A nanobody against an actinomycete HesB/YadR/YfhF-family protein

The surface that the nanobody covers on this actinomycete HesB/YadR/YfhF-family protein comprises one side of a helix, several neighboring strands and a loop. It offers aliphatic side chains, accessible backbone groups and some charged residues. The structures described here are predictions, and every verdict on binding is calculated from them, not measured.

Target sequence: MLTISESAAEVIKLVLVGGDSSEGSGLRIAPAGDGLQASIASAPEATDQVVEASGIRVFLEEQVAQLLDDKTLDAERDANGELALAVRD

Starting nanobody: QVQLVESGGGLVRTGGSLRLSCAASGSISSLYESKWYRQAPGLQREWIATILNNVNKRYASSVEGRFTGSRENEETVYLYLNNLEPEDTAVYYCEVTELLTRRSYWGQGTQVTVSS

Predicted complex (target, then binder):
């Protein structure tokens, strides 16, 4: 199962609060070409794995859930304050 | 390939206003952070704004209170330029960085010219 760090949860909270998100919204991660894509979703798809941490939800597309098993979703901020999400082992 | 297109520049008198836009001409992740920069001839490029969404925004002190960024939808960001002064004359650039992939995209810039 994907682990969500506290810093990543804080970034996701910022994204959800500032967007046009409804109750039950979360960050959805799905395949996109050769990589992954993240978006705001109002609800998980039927086969998504739902991961909850620190008051937020992440919805993992079925194949992505397998791909990210035992990984950590983390966040970083560079010297200029630029935000990024990162998947780590 | 995704291309960013800035628009809305032009010639305006001192004290005037413009709305710049930055829009993707392709599909990008809806989860991105955008930045605005400007560069006057012979000067270094200057960061002026960072916009994550309509709540989380930062501005350079040189433009704070006069410039306001907003996110219209998942594909379009605006920068409102108010109370323009001749020293605001520059080419304005938009950069978008996707949060998960870390891909960055740049536009070609839009000219803003502020006359006395």
């Amino acid at each position: 199962m994907l682990t969500i760090s506290e810093s990543a949860a804080e970034v996701i909270k910022l994204v959800l609060v500032g967007g046009d998100s409804s109750e039950g919204s979360g960050l959805r991660i799905a395949p996109a070409g050769d990589g992954l894509q993240a978006s705001i979703a109002s609800a998980p798809e039927a086969t998504d794995q739902v991961v909850e941490a620190s008051g937020i939800r992440v919805f993992l597309e079925e194949q992505v859930a397998q791909l990210l098993d035992d990984k950590t979703l983390d966040a970083e901020r560079d010297a200029n304050g630029e935000l990024a999400l990162a998947v780590r082992d | 390939q995704v291309q960013l297109v800035e628009s809305g520049g032009g010639l305006v008198r001192t004290g005037g206003s413009l709305r710049l836009s930055c829009a993707a001409s392709g599909s990008i992740s809806s989860l991105y952070e955008s930045k605005w920069y400007r560069q006057a001839p012979g000067l270094q490029r200057e960061w002026i704004a960072t916009i994550l969404n309509n709540v989380n925004k930062r501005y350079a002190s040189s433009v704070e209170g006069r410039f306001t960024g907003s996110r219209e939808n998942e594909e379009t960001v605006y920068l409102y330029l108010n109370n323009l002064e001749p020293e605001d004359t520059a080419v304005y650039y938009c950069e978008v960085t996707e949060l998960l992939t870390r891909r960055s995209y740049w536009g070609q810039g839009t000219q803003v010219t502020v006359s006395s």

Residues are numbered sequentially along each chain, not by an antibody scheme. All replacements are in the nanobody, and each mutant is compared with the template, the best design up to that point.

L52V shortens a CDR2 leucine that rests against Val15 of the target helix. Predicted binding is much weaker, and the mutant has no reliable docked position. Valine is still hydrophobic but may be too short to reach the helix.

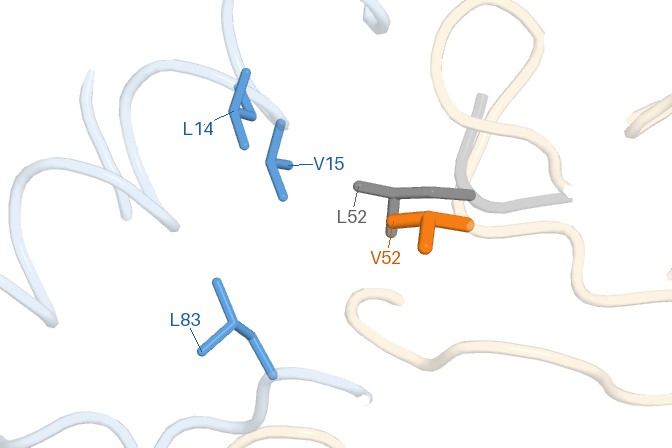
L52V beside target Leu14, Val15 and Leu83, with the old side chain gray, the new one orange and target residues blue. In every panel, a dashed line is a polar contact in that particular model; a bond that most other predictions lack is treated as absent in the text.

S30T/R102Y changes a CDR1 serine that grazes target Ala38 to Ile40 and a CDR3 arginine that forms a salt bridge with target Glu76. The calculation strongly disfavors the pair and gives no dependable complex. Tyrosine cannot supply the lost charge, though either replacement could be responsible.

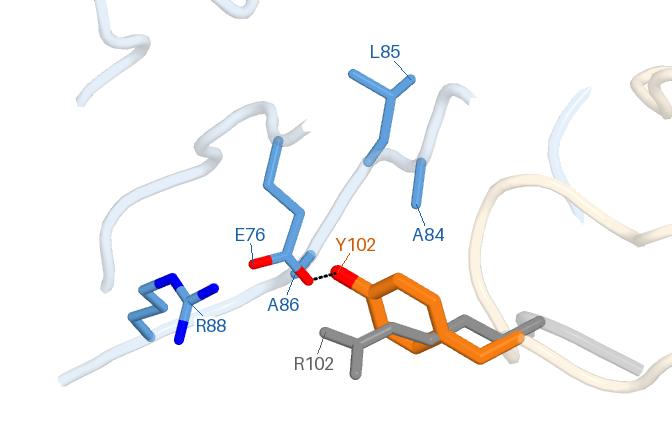
R102Y near target Glu76, Ala84, Leu85, Ala86 and Arg88.

In N56I/T97Y, the CDR2 asparagine lightly touches target Leu14, and the CDR3 threonine hydrogen-bonds to target Glu82. This mutant scores below the template, with its placement uncertain. A ring may crowd the space beside Glu82, but its effect cannot be separated from that of the isoleucine.

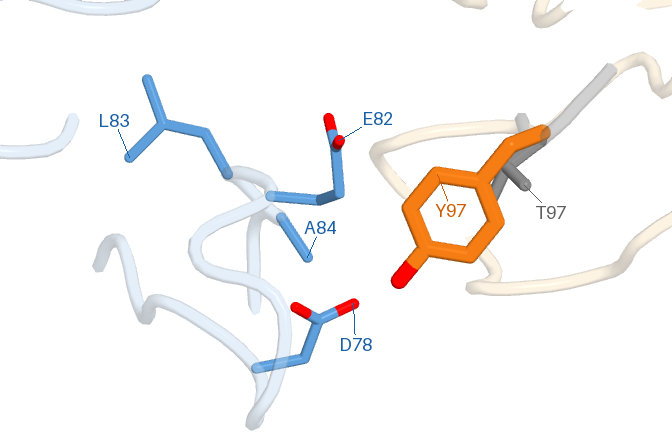
T97Y near target Asp78, Glu82, Leu83 and Ala84.

I28M/L52T alters a CDR1 isoleucine at the fringe of target Gln37, along with the leucine on target Val15. By the model, the mutant is far less likely to bind, and no convincing complex forms. Shortening residue 52 is again a suspect, although the methionine may contribute.

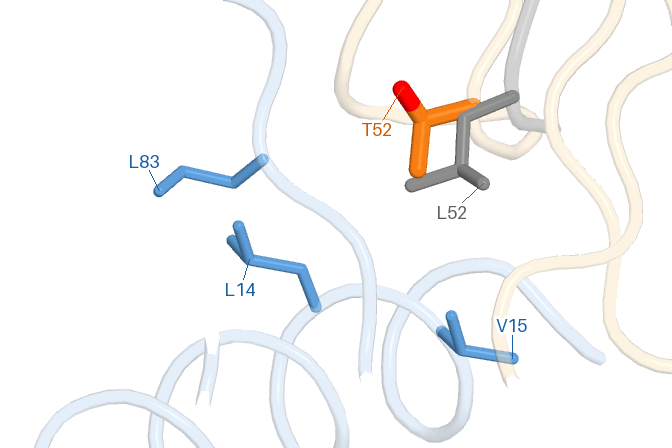
L52T beside target Leu14, Val15 and Leu83.

L99M replaces a CDR3 leucine whose backbone hydrogen-bonds to that of target Leu85. The change is predicted to improve binding, and the mutant becomes the template. Met99 keeps the backbone bond and adds packing on target Val15 and Leu83. Its flexible, unbranched chain probably reaches further between helix and strand.

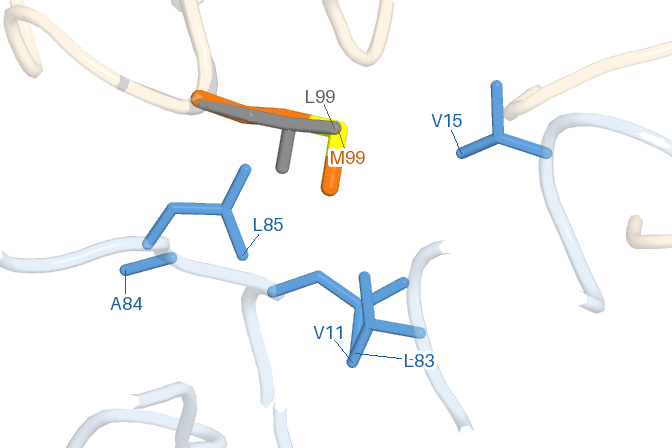
L99M among target Val11, Val15, Leu83, Ala84 and Leu85.

I28N/L31F combines a replacement beside target Gln37 with one at Leu31, a CDR1 residue lying on a hydrophobic patch of target Val15, Leu27, Ala38 and Ile40. It scores far below the template and cannot be placed with confidence. Either the larger ring or the loss of a hydrophobic residue at 28 could disturb the loop.

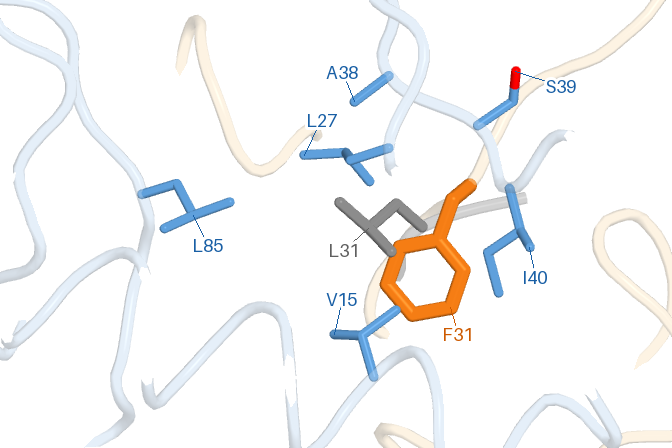
L31F among target Val15, Leu27, Ala38, Ser39, Ile40 and Leu85.

E33T/R102G involves two residues on the same target strand: Glu33 of CDR1 packs on target Leu83 and hydrogen-bonds to its backbone, while Arg102 now lies against target Ala84. Predicted binding is weaker. Thr33 only brushes Leu83, Gly102 makes no lasting contact, and Met99 leaves Leu83. The nanobody's Lys35 shifts its salt bridge from target Glu82 to Asp78. Together, the smaller residues appear to loosen the hold on this strand.

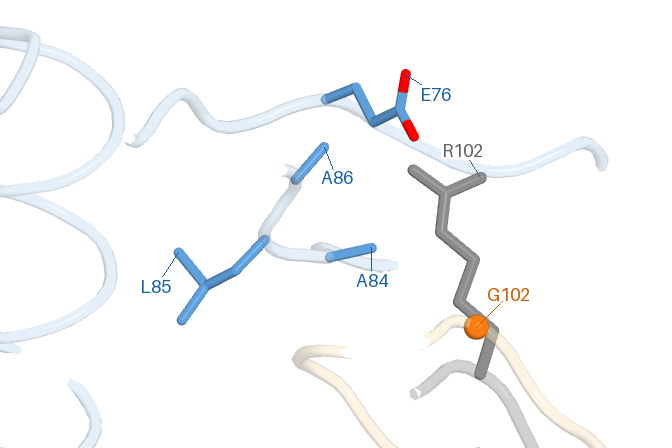
R102G near target Glu76, Ala84, Leu85 and Ala86.

L31F/N54D puts phenylalanine on the hydrophobic patch again and changes a CDR2 asparagine that skims target Gly18. Predicted binding is essentially unchanged, and the template stays. Phe31 exchanges target Ile40 for Leu85, and Asp54 remains peripheral. CDR2 gains hydrogen bonds to the helix backbone, while Glu33 loses its bond to target Leu83. The ring can evidently fit, which casts suspicion on I28N in the earlier pair without proving the case.

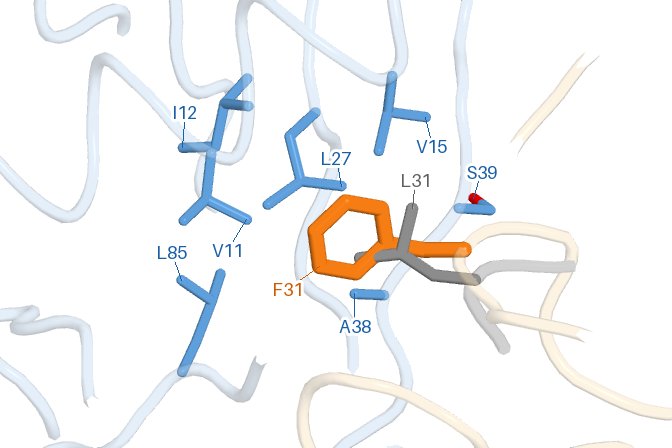
L31F among target Val11, Ile12, Val15, Leu27, Ala38, Ser39 and Leu85.

S30R places a long, charged side chain where serine makes glancing contact with target Ala38 to Ile40. It is predicted to impair binding severely, leaving no trustworthy pose. The serine's slight contacts do not explain so large an effect.

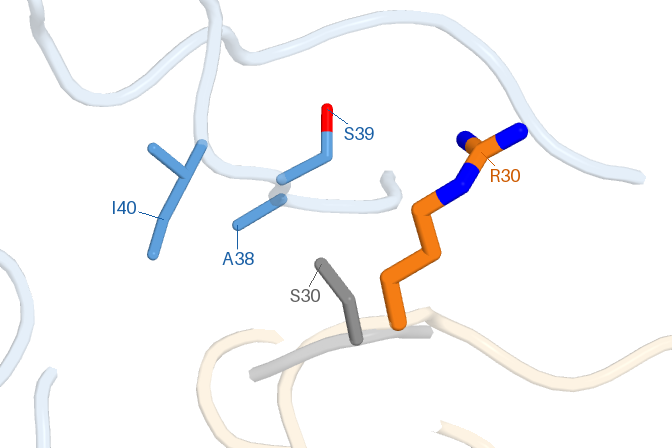
S30R beside target Ala38, Ser39 and Ile40.

S29F/L100Y introduces two aromatic rings. Ser29 of CDR1 hydrogen-bonds to the backbone of target Ala38, and Leu100 of CDR3 packs on target Leu36, Gln37, Ala38 and Leu85. The mutant is heavily disfavored by the calculation, and its docking is unresolved. Both rings would border the same strand, where one or both may be too bulky.

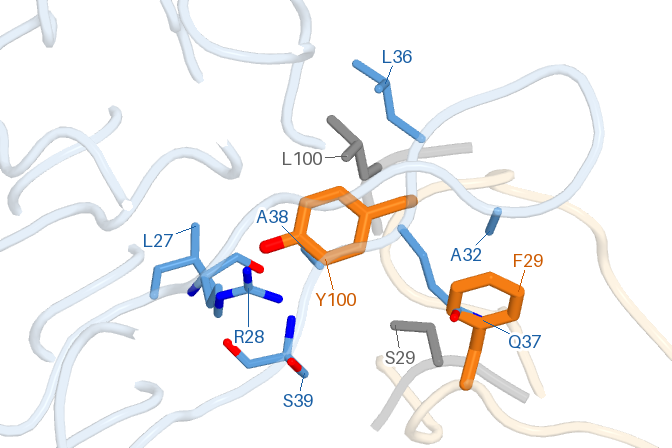
L100Y and S29F laid onto the template's pose, near target Leu27, Arg28, Ala32, Leu36, Gln37, Ala38 and Ser39.

E33N/T101S changes the glutamate on target Leu83 and a CDR3 threonine that just meets target Leu36. Predicted binding is stronger, and both replacements are carried forward. Asn33 retains the hydrogen bond to the Leu83 backbone, and Ser101 stays marginal. Target Glu82 gains a hydrogen bond from the nanobody's Thr50 and a salt bridge from its Arg58, while Met99 adds packing on target Ala84. Removing a negative charge near Glu82 is a plausible cause, though neither replacement is tested alone.

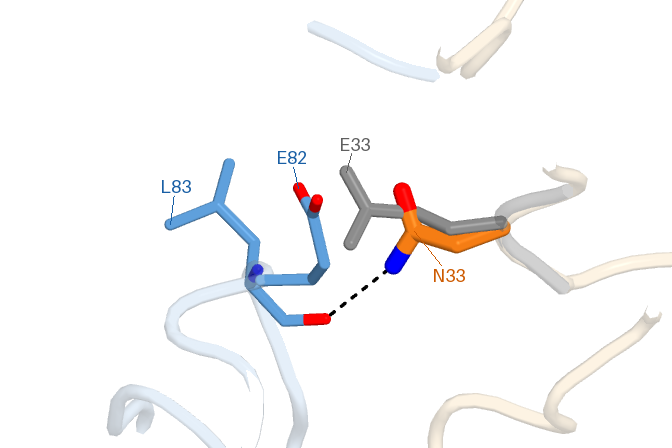
E33N beside target Glu82 and Leu83.

N56Q lengthens the asparagine near target Leu14 by a methylene group. By the model, binding becomes much less likely. Gln56 merely grazes target Arg77. Although Leu31 packs more widely, Thr50 and Arg58 lose their bonds to target Glu82, and the nanobody's Val55 leaves target Gly18. The longer amide may displace CDR2 without offering much in return.

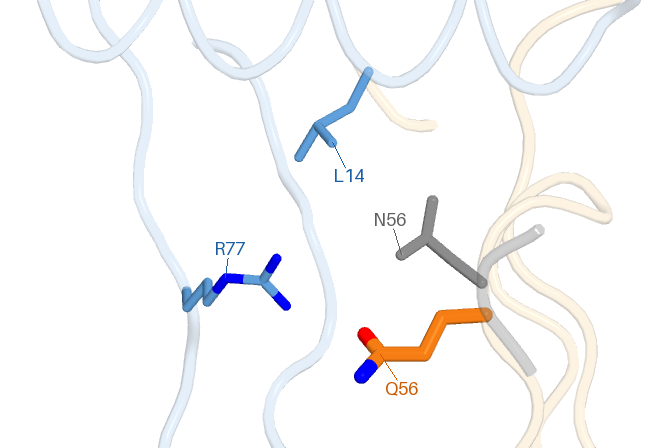
N56Q between target Leu14 and Arg77.

S101G removes a side chain that has only slight contact with target Leu36. The mutant scores below the template. Gly101 has no persistent partner, Ser30 loses its contacts with target Ser39 and Ile40, and the salt bridge from Lys35 to target Glu82 disappears. Such distant losses suggest that a more flexible CDR3 lets the nanobody shift.

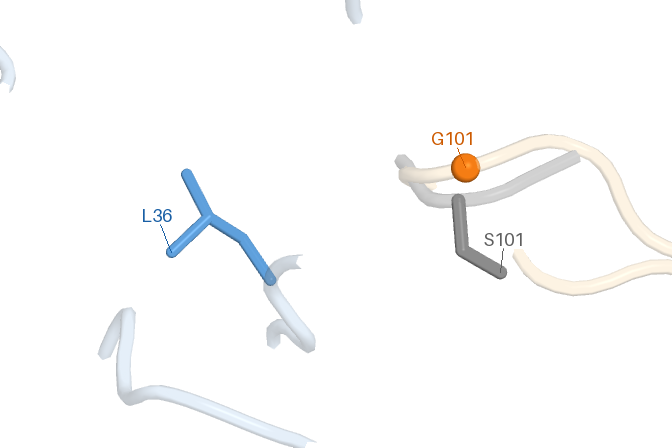
S101G beside target Leu36.

N56Y substitutes a phenolic ring for the asparagine at the edge of target Leu14. The calculation favors this mutant, which is adopted as the template. Tyr56 packs on target Leu14, Gly81 and Leu83 and hydrogen-bonds to Arg77 and the Gly81 backbone. Ser30 and Thr50 each give up a hydrogen bond, but the ring seems to compensate by spanning helix and strand, which glutamine did not do.

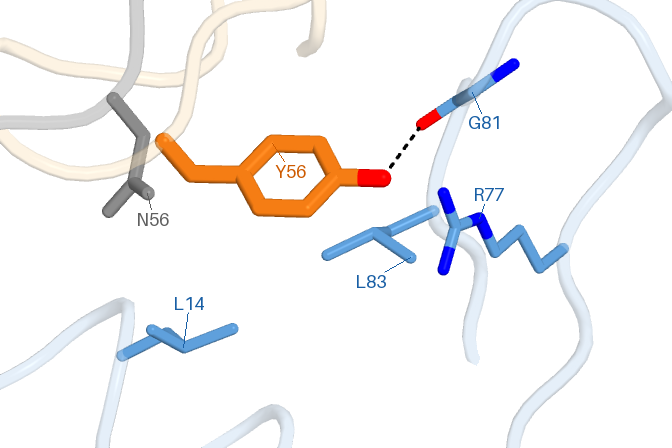
N56Y among target Leu14, Arg77, Gly81 and Leu83.

S30R returns on the new template, where the serine still lies loosely along target Ala38 to Ile40. The mutant scores about level with the template and is not retained. Arg30 only brushes Ala38. The intervening replacements may make the interface more tolerant, although the arginine appears to add nothing.

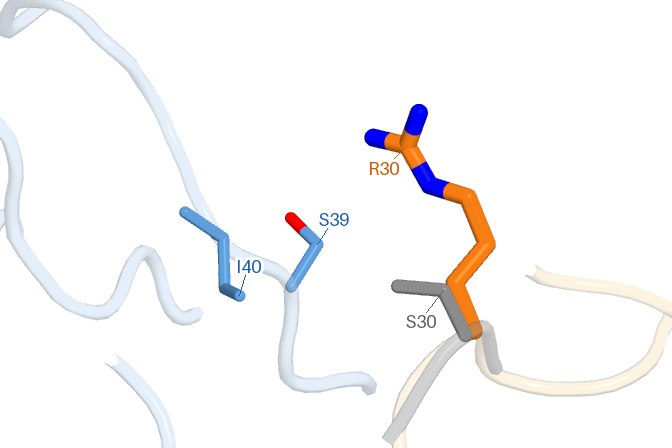
S30R beside target Ser39 and Ile40.

L52T is next made alone, at a leucine that now touches target Val15 and Leu83 only lightly. It is predicted to impair binding. Thr52 has just a faint contact with target Leu14, CDR1 rearranges along its strand, and framework Trp47 leaves target Asn80. As with valine, a short, beta-branched residue probably fills this space poorly.

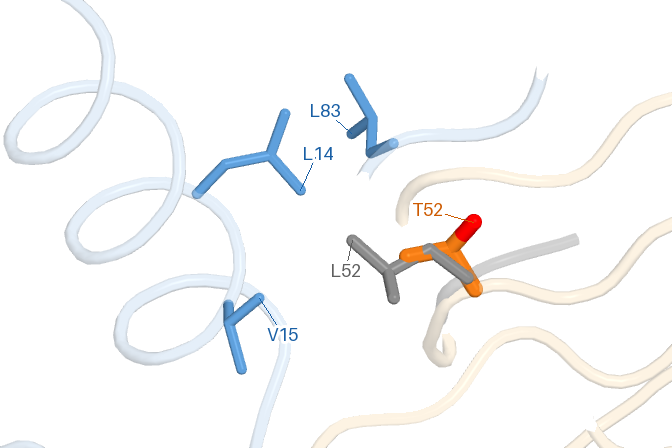
L52T beside target Leu14, Val15 and Leu83.

S29T/L31I makes two conservative replacements in CDR1. Ser29 packs on target Gln37 and hydrogen-bonds to the Ala38 backbone, while Leu31 covers target Val15, Leu27 and Ala38 to Ile40. The pair scores above the template and takes its place. Thr29 gives up the hydrogen bond, but Ile31 keeps the packing and pairs its own backbone with that of Ala38. Beta-branched residues suit extended conformations, so either or both may help align the loop with the target strand.

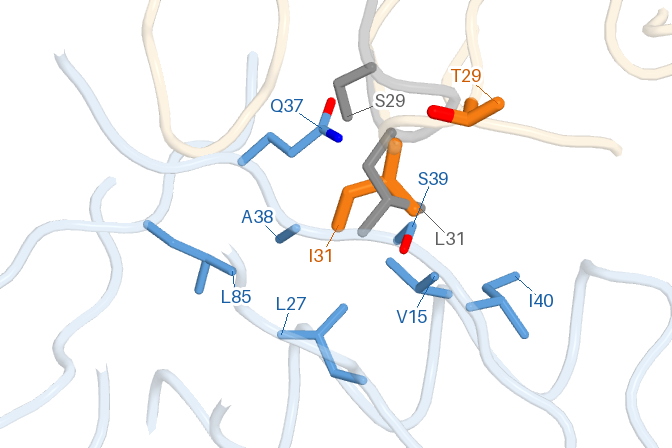
L31I and S29T near target Val15, Leu27, Gln37, Ala38, Ser39, Ile40 and Leu85.

Y56Q exchanges the tyrosine, which lies on target Gly81 and Leu83 and hydrogen-bonds to the Gly81 backbone, for a flexible amide. Predicted binding is far weaker. Gln56 packs on target Leu14 instead, while Val55 and Thr97 lose their packing on target Gly18 and Glu82, respectively. The ring apparently steadies a region wider than its own contacts.

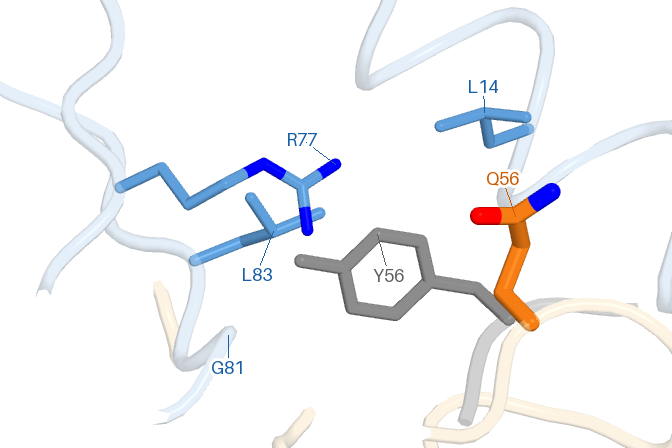
Y56Q among target Leu14, Arg77, Gly81 and Leu83.

The best design overall is the template reached with S29T/L31I, which carries S29T/L31I/E33N/N56Y/L99M/T101S. Its interface is modelled with confidence, and its predicted binding is much stronger than that of the starting nanobody.

Final nanobody: QVQLVESGGGLVRTGGSLRLSCAASGSITSIYNSKWYRQAPGLQREWIATILNNVYKRYASSVEGRFTGSRENEETVYLYLNNLEPEDTAVYYCEVTEMLSRRSYWGQGTQVTVSS

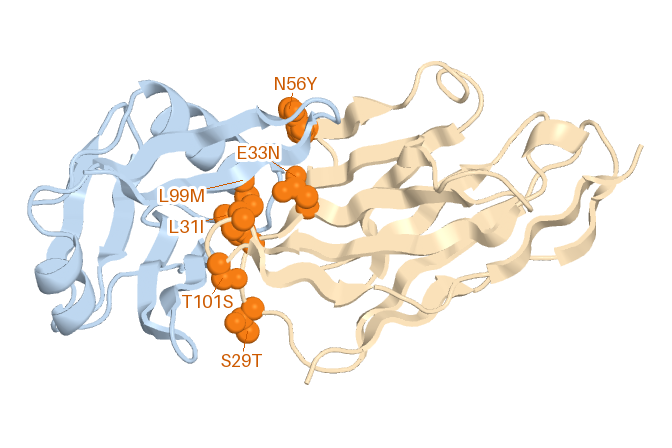
The final complex, with the target pale blue, the nanobody pale orange and the side chains that differ from the start as orange spheres.

Against this target, the predictions favor hydrophobic packing between the helix and the strands, secured by backbone hydrogen bonds on either side. In the nanobody, Ile31 covers the patch around target Val15 and Leu27 and pairs with Ala38. Met99 reaches target Val15 and Leu83 and pairs with Leu85, while Leu100 lies along target Leu36 to Ala38. Position 56 does best with tyrosine against target Gly81 and Leu83, and position 52 with leucine. Around target Glu82, the favored arrangement is a neutral asparagine at 33 bonded to the Leu83 backbone, threonines at 50 and 97, and positive charges at 35 and 102.

The calculations argue against valine or threonine at 52, glutamine at 56 and glycine at 101, and arginine at 30 is neutral at best. They also disfavor mutants that replace Ile28 or Arg102, or that put aromatic rings at 29, 97 or 100, although each of these changes is seen only alongside another replacement.